Engineer: The target is a putative sensory transduction regulatory protein from Pseudomonadota.

Target sequence: MDETLQGIRVLFVEDESLVAMLGEDVLSEAGCEVTVAMRLSEALRAAEEIAFDVAILDVNLGNETSYPVAERLARDNTPFIFATGYAAAGLPGAFAAHRCVQKPYDPDQLLAAARAALRG

Starting minibinder: SYRKSAAGKSPRATFLRLLPGFQALREHIRKHPNGPNAEYNRKVLKLFKKYMRQLAEKMKALGYDPKEVAEYEAALN

Predicted complex (target, then binder):
Amino acid sequence: MDETLQGIRVLFVEDESLVAMLGEDVLSEAGCEVTVAMRLSEALRAAEEIAFDVAILDVNLGNETSYPVAERLARDNTPFIFATGYAAAGLPGAFAAHRCVQKPYDPDQLLAAARAALRG
Amino acid sequence: SYRKSAAGKSPRATFLRLLPGFQALREHIRKHPNGPNAEYNRKVLKLFKKYMRQLAEKMKALGYDPKEVAEYEAALN
């Protein structure tokens, strides 16, 4: 377990339950306090109620995207990364150069991405 | 609604939490080897295996009963 993630509050937004379970457990085992949201409305409410240190945002949440959550987190100066599917298109303008990790999450890549986002 | 997870679960507890999902995914792939998400599902299964093997290695390092850990490792095959 890496001390740099111990106690770190993570918002993890992922709509596929098995992938969410894997990422949640990887982050929790590393010492994070993980909040999982599987829908846009849940993620927005979590971001309003909890001050997160970092967020990991699946771009596609079924018929919705996570961009409204990303916009909220940007206003709050909360660092975040996107996760993209295998055939994901490029991110839109405001997020075009934003950090991404490819789904499904390799455990080491997921942890490395979270650490990188925390460093800024 | 969103849910919260606590930090610091034991590797045994984490392994056992993931095992039913792993087994269900493996069975789904076996029944639908050419289904619409088959390639993605195989990648997910491989990542579950990788992480769960890492948990078994942690159990060994922490001194868990070798017979118990061997049973966990066998469940991944």
């Amino acid at each position: 377990m890496d001390e740099t993630l111990q106690g770190i509050r993570v918002l993890f937004v992922e709509d596929e339950s098995l992938v969410a379970m894997l990422g949640e457990d990887v982050l929790s085992e590393a010492g994070c306090e993980v909040t999982v949201a599987m829908r846009l409305s849940e993620a927005l409410r979590a971001a309003e109620e909890i001050a997160f240190d970092v967020a990991i945002l699946d771009v596609n949440l079924g018929n919705e995207t996570s961009y409204p959550v990303a916009e909220r987190l940007a206003r709050d100066n909360t660092p975040f990364i996107f996760a993209t599917g295998y055939a994901a298109a490029g991110l839109p303008g405001a997020f075009a150069a934003h950090r991404c990790v490819q789904k499904p999450y390799d455990p080491d890549q997921l942890l490395a991405a979270a650490r990188a986002a925390l460093r800024g | 609604s969103y849910r919260k997870s606590a930090a610091g679960k034991s590797p045994r507890a984490t392994f056992l939490r993931l095992l039913p999902g792993f087994q269900a995914l493996r069975e789904h792939i076996r029944k639908h080897p050419n289904g619409p998400n088959a390639e993605y599902n195989r990648k997910v299964l491989k990542l579950f295996k990788k992480y769960m093997r890492q948990l078994a290695e942690k159990m060994k390092a922490l001194g868990y009963d070798p017979k118990e850990v061997a049973e966990y490792e066998a469940a991944l095959n």

Analyst: All structures and binding effects here, however plausible, are computed predictions rather than measurements.

Engineer: The first step is K4V, in the binder's N-terminal loop, where the lysine rests against target I50. What happens?

Analyst: It scores level with the start, which remains the running best. Valine touches target T35 instead, apparently an even trade.

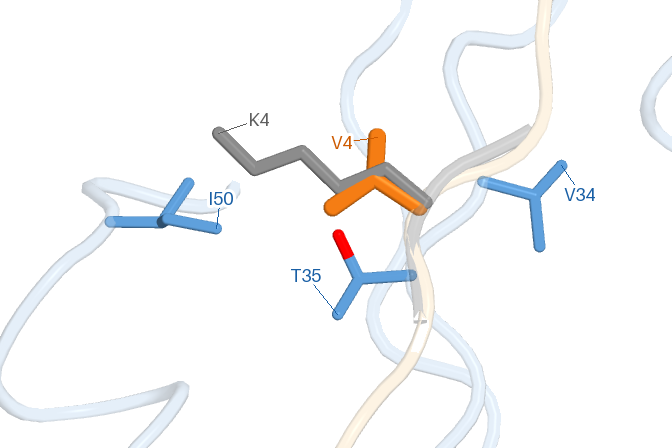
Binder mutation K4V, with the old side chain gray, the new one orange, and target V34, T35 and I50 blue. These views use one predicted model apiece and draw its polar contacts as dashes; the text goes by what most predictions agree on, which may be fewer bonds.

Engineer: In the binder's second helix, K50 forms a salt bridge with target D106. How does K50H fare?

Analyst: It is predicted to be tolerated, but is not kept. Histidine finds no stable partner, which suggests the bridge contributes little here.

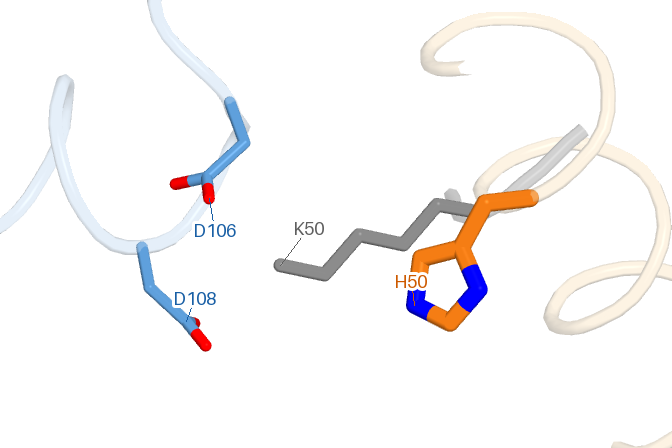
K50H beside target D106 and D108.

Engineer: Y40S/Y51A changes two tyrosines on that helix. Y40 hydrogen-bonds to target E16 and touches K103 and P104. Y51 lies against target L22, D25, V26 and P107, and bonds to the D25 backbone.

Analyst: The pair scores below the running best and is dropped. The binder cannot be placed reliably. Losing aromatic surface is a plausible cause, but the two effects cannot be separated.

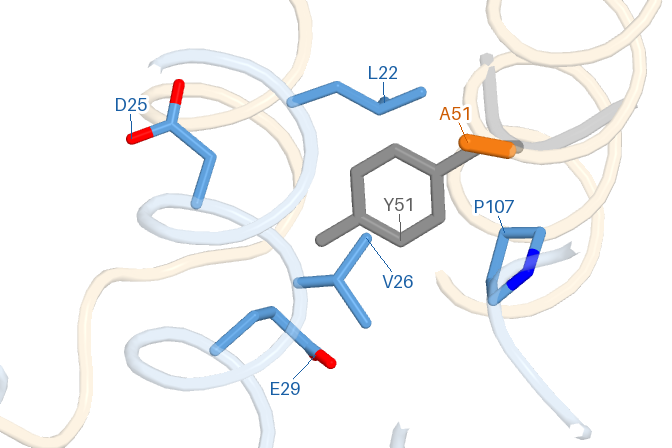
Y51A with target L22, D25, V26, E29 and P107.

Engineer: What about F48D? This second-helix phenylalanine sits against target L18 and L22.

Analyst: It is predicted to be severely damaging and is discarded. No dependable binding arrangement emerges, probably because burying a charged aspartate against two leucines costs its hydration and offers no polar partner.

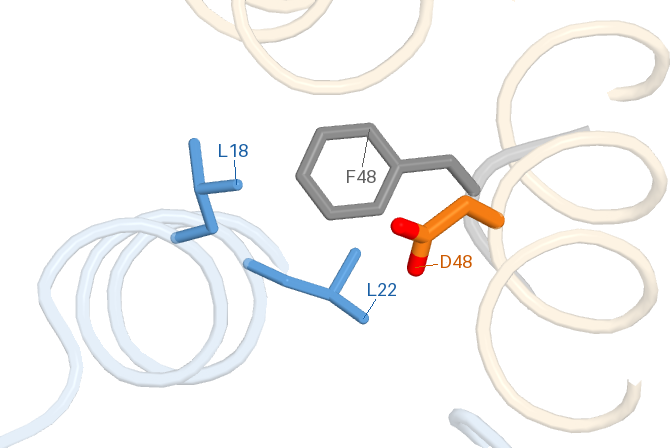
F48D next to target L18 and L22.

Engineer: Back in the binder's loop, S5 hydrogen-bonds to target E24 and pairs with the backbone of V34. What does S5T do?

Analyst: The score hardly moves, so serine stays. Threonine keeps both bonds, as its hydroxyl and backbone allow, and adds packing against target V34 without evident benefit.

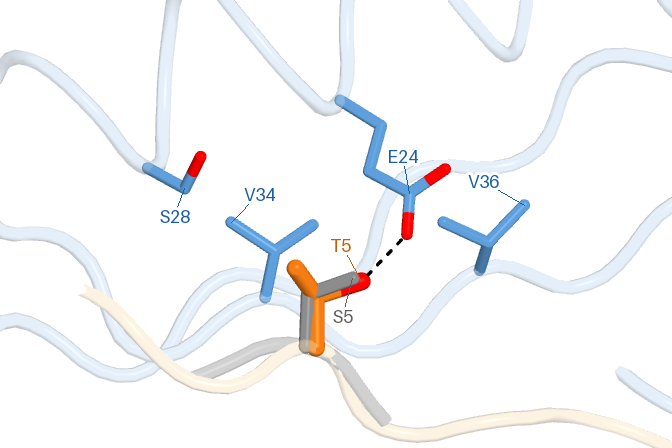
S5T among target E24, S28, V34 and V36.

Engineer: And K43V, where the second-helix lysine leans on target P104?

Analyst: It ties with the running best and is not adopted. Valine touches the same proline, so this contact seems to need neither length nor charge.

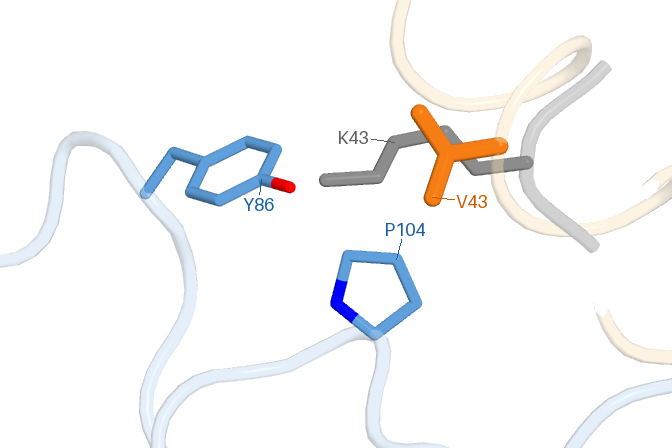
K43V near target Y86 and P104.

Engineer: Y40F removes the hydroxyl from the tyrosine that bonds to target E16 and touches K103 and P104.

Analyst: The mutation is predicted to be neutral, and Y40 stays. Phenylalanine settles against target V19 and P104. Either the hydrogen bond is worth little or the new packing compensates.

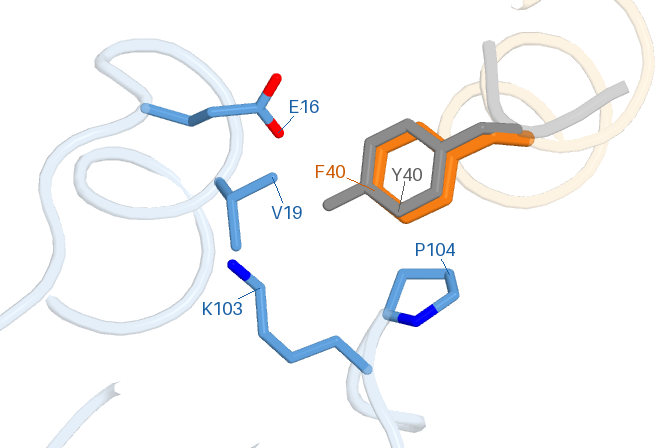
Y40F with target E16, V19, K103 and P104.

Engineer: L47N/F48M alters the middle of the second helix. L47 covers target P104, Y105 and D106, while F48 meets target L18 and L22.

Analyst: The modelled interface improves greatly, and this becomes the running best. N47 hydrogen-bonds to the backbone of target P104 and Y105 and touches D106 and P107, while M48 keeps both leucine contacts. An amide suits exposed loop backbone, and flexible methionine may fit the leucines more comfortably, but neither mutation is tested alone.

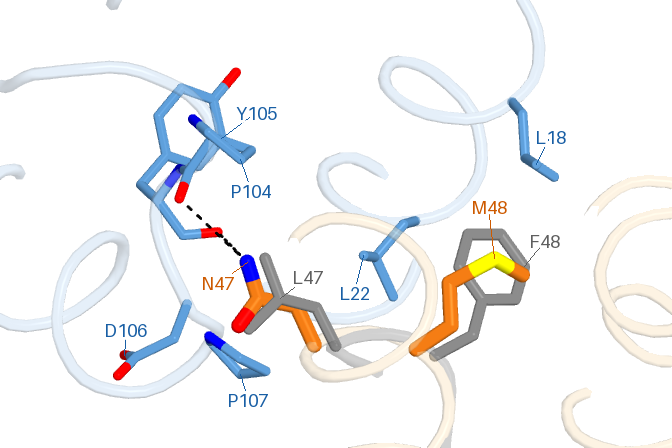
L47N/F48M against target L18, L22, P104, Y105, D106 and P107.

Engineer: On that background comes N37T/Y40H. Binder N37, in a loop, has no lasting target contact. Y40 bonds to target E16 and touches Y86, K103 and P104.

Analyst: The pair scores about the same and is set aside. T37 stays unengaged, and H40 contacts only target E16, keeping the hydrogen bond. A smaller polar ring appears sufficient.

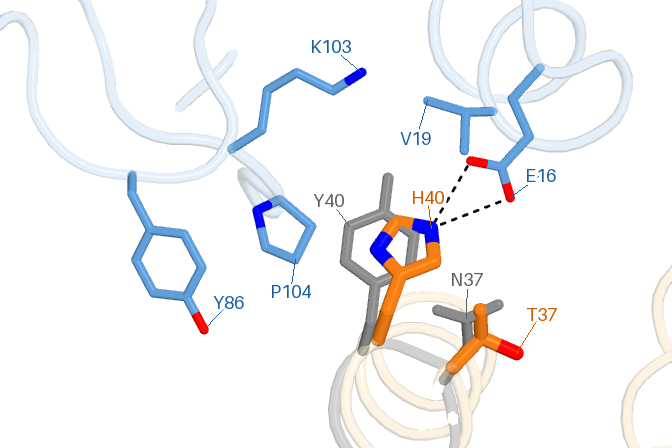
N37T/Y40H with target E16, V19, Y86, K103 and P104.

Engineer: Binder loop residue R3 makes a salt bridge with target E24 and pairs with the backbone of V36. How does R3Y compare?

Analyst: It scores below the running best, so arginine stays. Tyrosine preserves the backbone pairing, packs against both residues and hydrogen-bonds to E24, but a neutral hydroxyl is probably a poor substitute for a complementary charge.

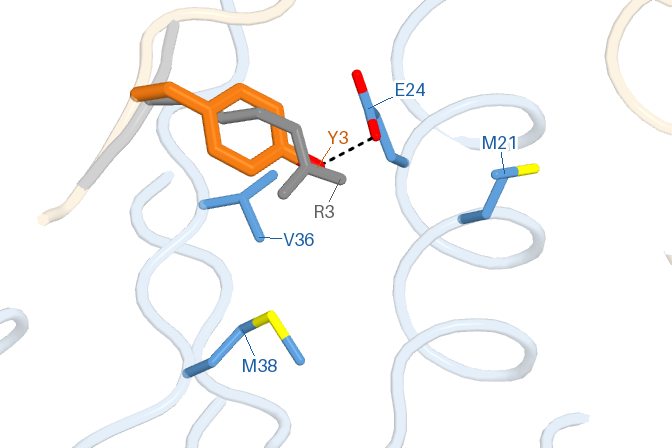
R3Y beside target M21, E24, V36 and M38.

Engineer: Next is S1H/Y40E. The backbone of the binder's first residue bonds to target E42, and Y40 still bonds to target E16 amid its ring contacts.

Analyst: The modelled interface deteriorates, and neither is kept. H1 only grazes target E42 and R45, E40 lies close to target E16, and binder S5 loses its packing against target V34. Repulsion between the glutamates is a likely contributor, though S1H may share the blame.

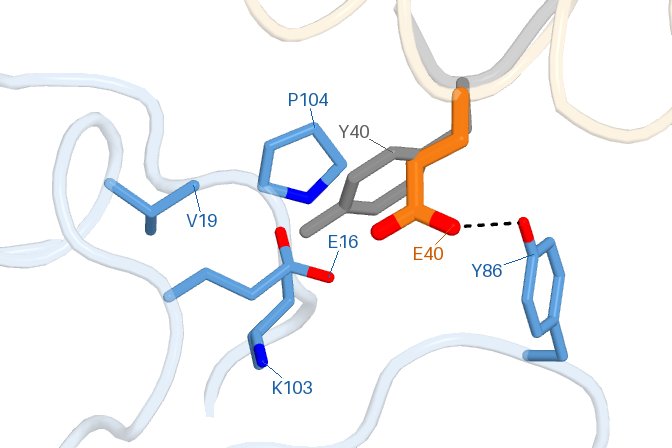
Y40E with target E16, V19, Y86, K103 and P104.

Engineer: What does Y51V do? The tyrosine spans target L22, D25, V26 and P107 and bonds to the D25 backbone.

Analyst: It is predicted to be damaging and is dropped. Valine reaches only target L22 and P107, and binder N47 loses its bond to target P104. Reduced coverage together with that disturbance may explain the decline.

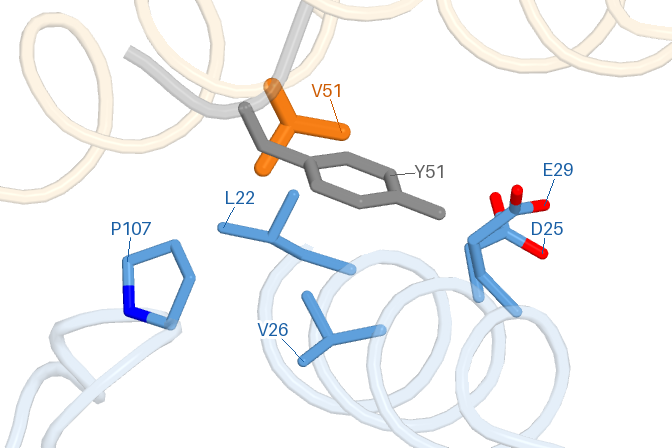
Y51V facing target L22, D25, V26, E29 and P107.

Engineer: K43A/V44L changes neighbours on the second helix. Both touch target P104, and V44 also touches target V19.

Analyst: This pair scores above the running best and replaces it. A43 and L44 keep the same partners, while binder Y40 stops packing against target E16. Leucine may fill the nonpolar space more fully, but the contacts do not establish why the pair helps.

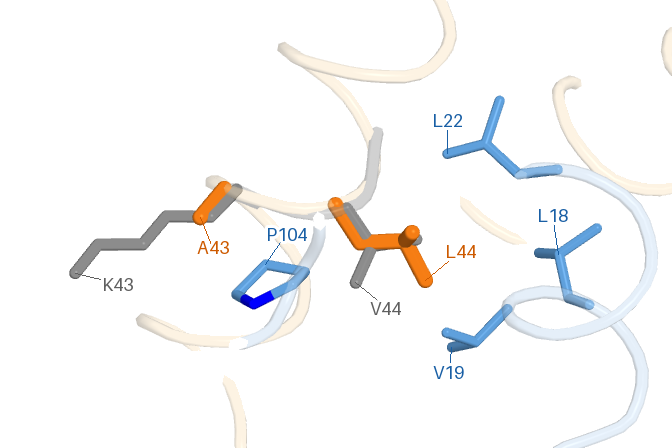
K43A/V44L with target L18, V19, L22 and P104.

Engineer: Now G21W/N47V. G21, on the binder's first helix, just brushes target L18. N47 holds the backbone of target P104 and Y105.

Analyst: The modelled interface deteriorates sharply, and both are rejected. W21 lies against target L18 and M21, and V47 touches target P104, Y105 and D106 without hydrogen bonds. Binder L44 and K50 gain packing, while S5 loses its bond to target E24. Losing the amide's bonds probably hurts, though the bulky tryptophan could also shift the binder.

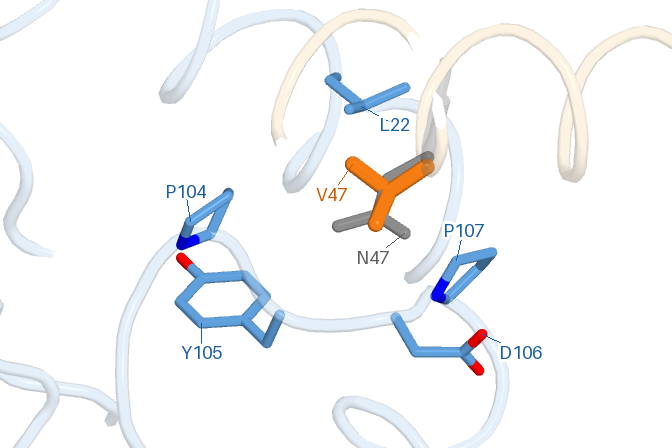
N47V near target L22, P104, Y105, D106 and P107.

Engineer: And Y40L? Here the tyrosine bonds to target E16 and rests on K103 and P104.

Analyst: It scores below the running best, so Y40 remains. Leucine exchanges those contacts for target Y86, and binder L44 picks up target L18. Since phenylalanine and histidine are tolerated in earlier backgrounds, a flat ring may matter more than hydrophobicity.

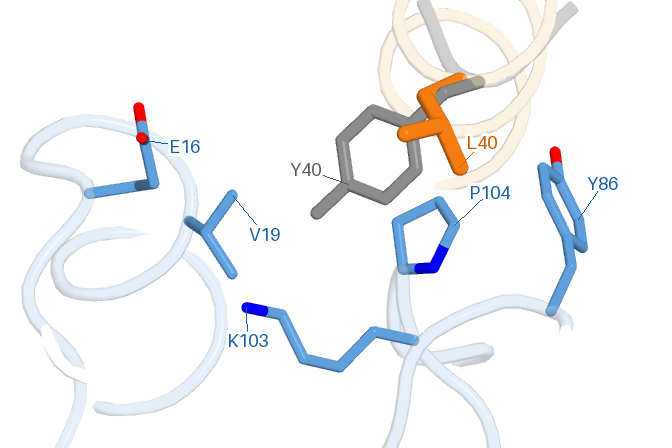
Y40L among target E16, V19, Y86, K103 and P104.

Engineer: Y51T puts a small polar residue where the ring covers target L22, D25, V26 and P107. What is the effect?

Analyst: It is predicted to be tolerated, though it is not carried forward. Threonine touches target L22 and V26. Elsewhere, binder L44 reaches target L18, binder K50 meets target P107, and binder Q54 bonds to target D108. These gains may offset the lost ring. Similarly sized valine fares worse, but in a different background.

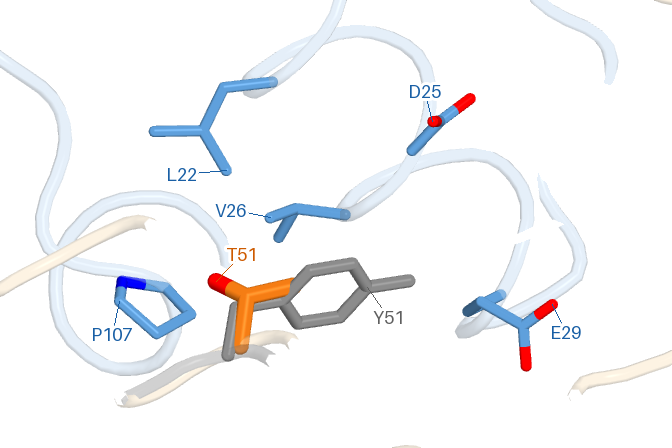
Y51T with target L22, D25, V26, E29 and P107.

Engineer: What about Y51F, which removes the hydroxyl from that same tyrosine, bonded to the backbone of target D25?

Analyst: It is predicted to be advantageous and becomes the running best. Phenylalanine loses the bond, keeps the packing partners and adds target E29. Binder L44, K50 and Q54 gain the same contacts as with threonine, so the benefit may come from having those while retaining the ring.

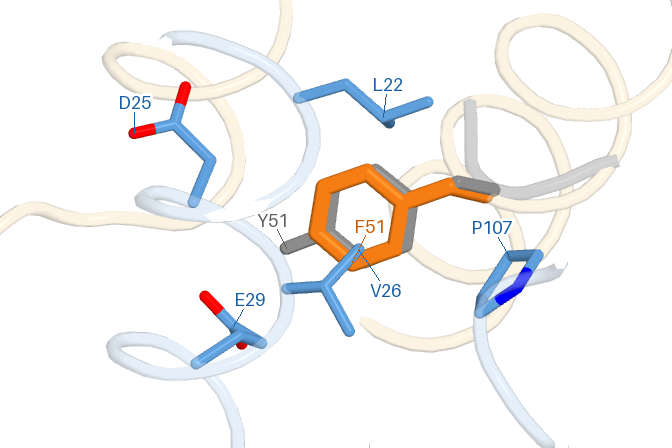
Y51F against target L22, D25, V26, E29 and P107.

Engineer: F51M/K58Y replaces that ring, which touches target L22, D25, V26, E29 and P107, along with a second-helix lysine salt-bridged to target E29.

Analyst: The pair scores far below the running best and is discarded. M51 loses target P107 but keeps the rest, Y58 scarcely reaches target E29, and binder Q54 no longer bonds to target D108. The missing charge pair and the missing ring could both contribute.

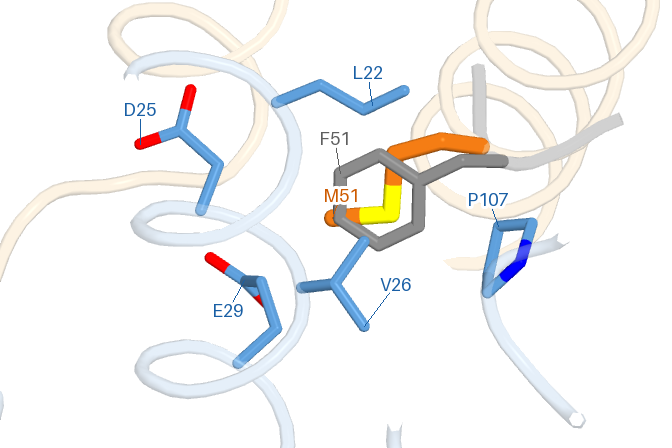
F51M beside target L22, D25, V26, E29 and P107.

Engineer: Which design is best overall?

Analyst: The one carrying K43A/V44L/L47N/F48M/Y51F. It scores far above the start, and its interface is predicted with confidence.

Final sequence: SYRKSAAGKSPRATFLRLLPGFQALREHIRKHPNGPNAEYNRALLKNMKKFMRQLAEKMKALGYDPKEVAEYEAALN

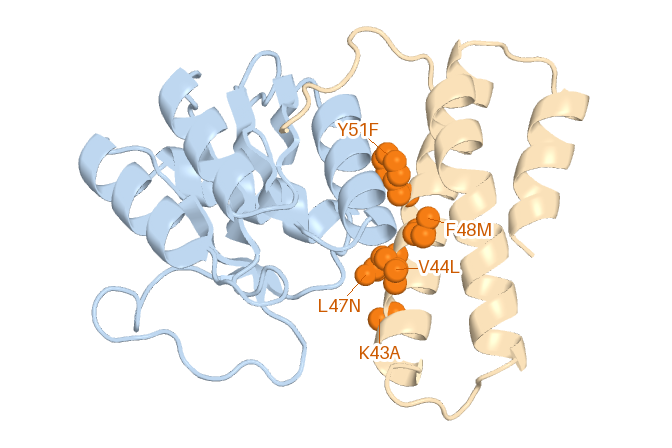
The whole final complex, with the target pale blue, the binder pale orange, and side chains that differ from the start as orange spheres.

Engineer: So what does this target want from a binder?

Analyst: The predictions favor a helix that lays nonpolar side chains over target L18, V19, L22 and V26: leucine at binder position 44 alongside alanine at 43, methionine at 48 and phenylalanine at 51. At 47 they favor asparagine, whose amide bonds to the backbone of target P104 and Y105. Only the gain at 51 is isolated, since the others come in pairs. Position 40 appears to prefer an aromatic ring.

Around that core, the models place positive charges against the target's acids: binder R3 with E24, binder R17 with E24 and D25, and binder K58 with E29. The N-terminal loop pairs with the backbone of target V34 and V36, while binder Y2 lies between that strand and a helix. Binder positions 4, 5, 43 and 50 accept the single substitutions tried.

The predictions argue against aspartate at 48, leucine at 40, valine at 51 and tyrosine in place of R3. With less certainty, because the mutations are paired, they also disfavor an acid at 40 beside target E16, and giving up the amide at 47 or the charge at 58.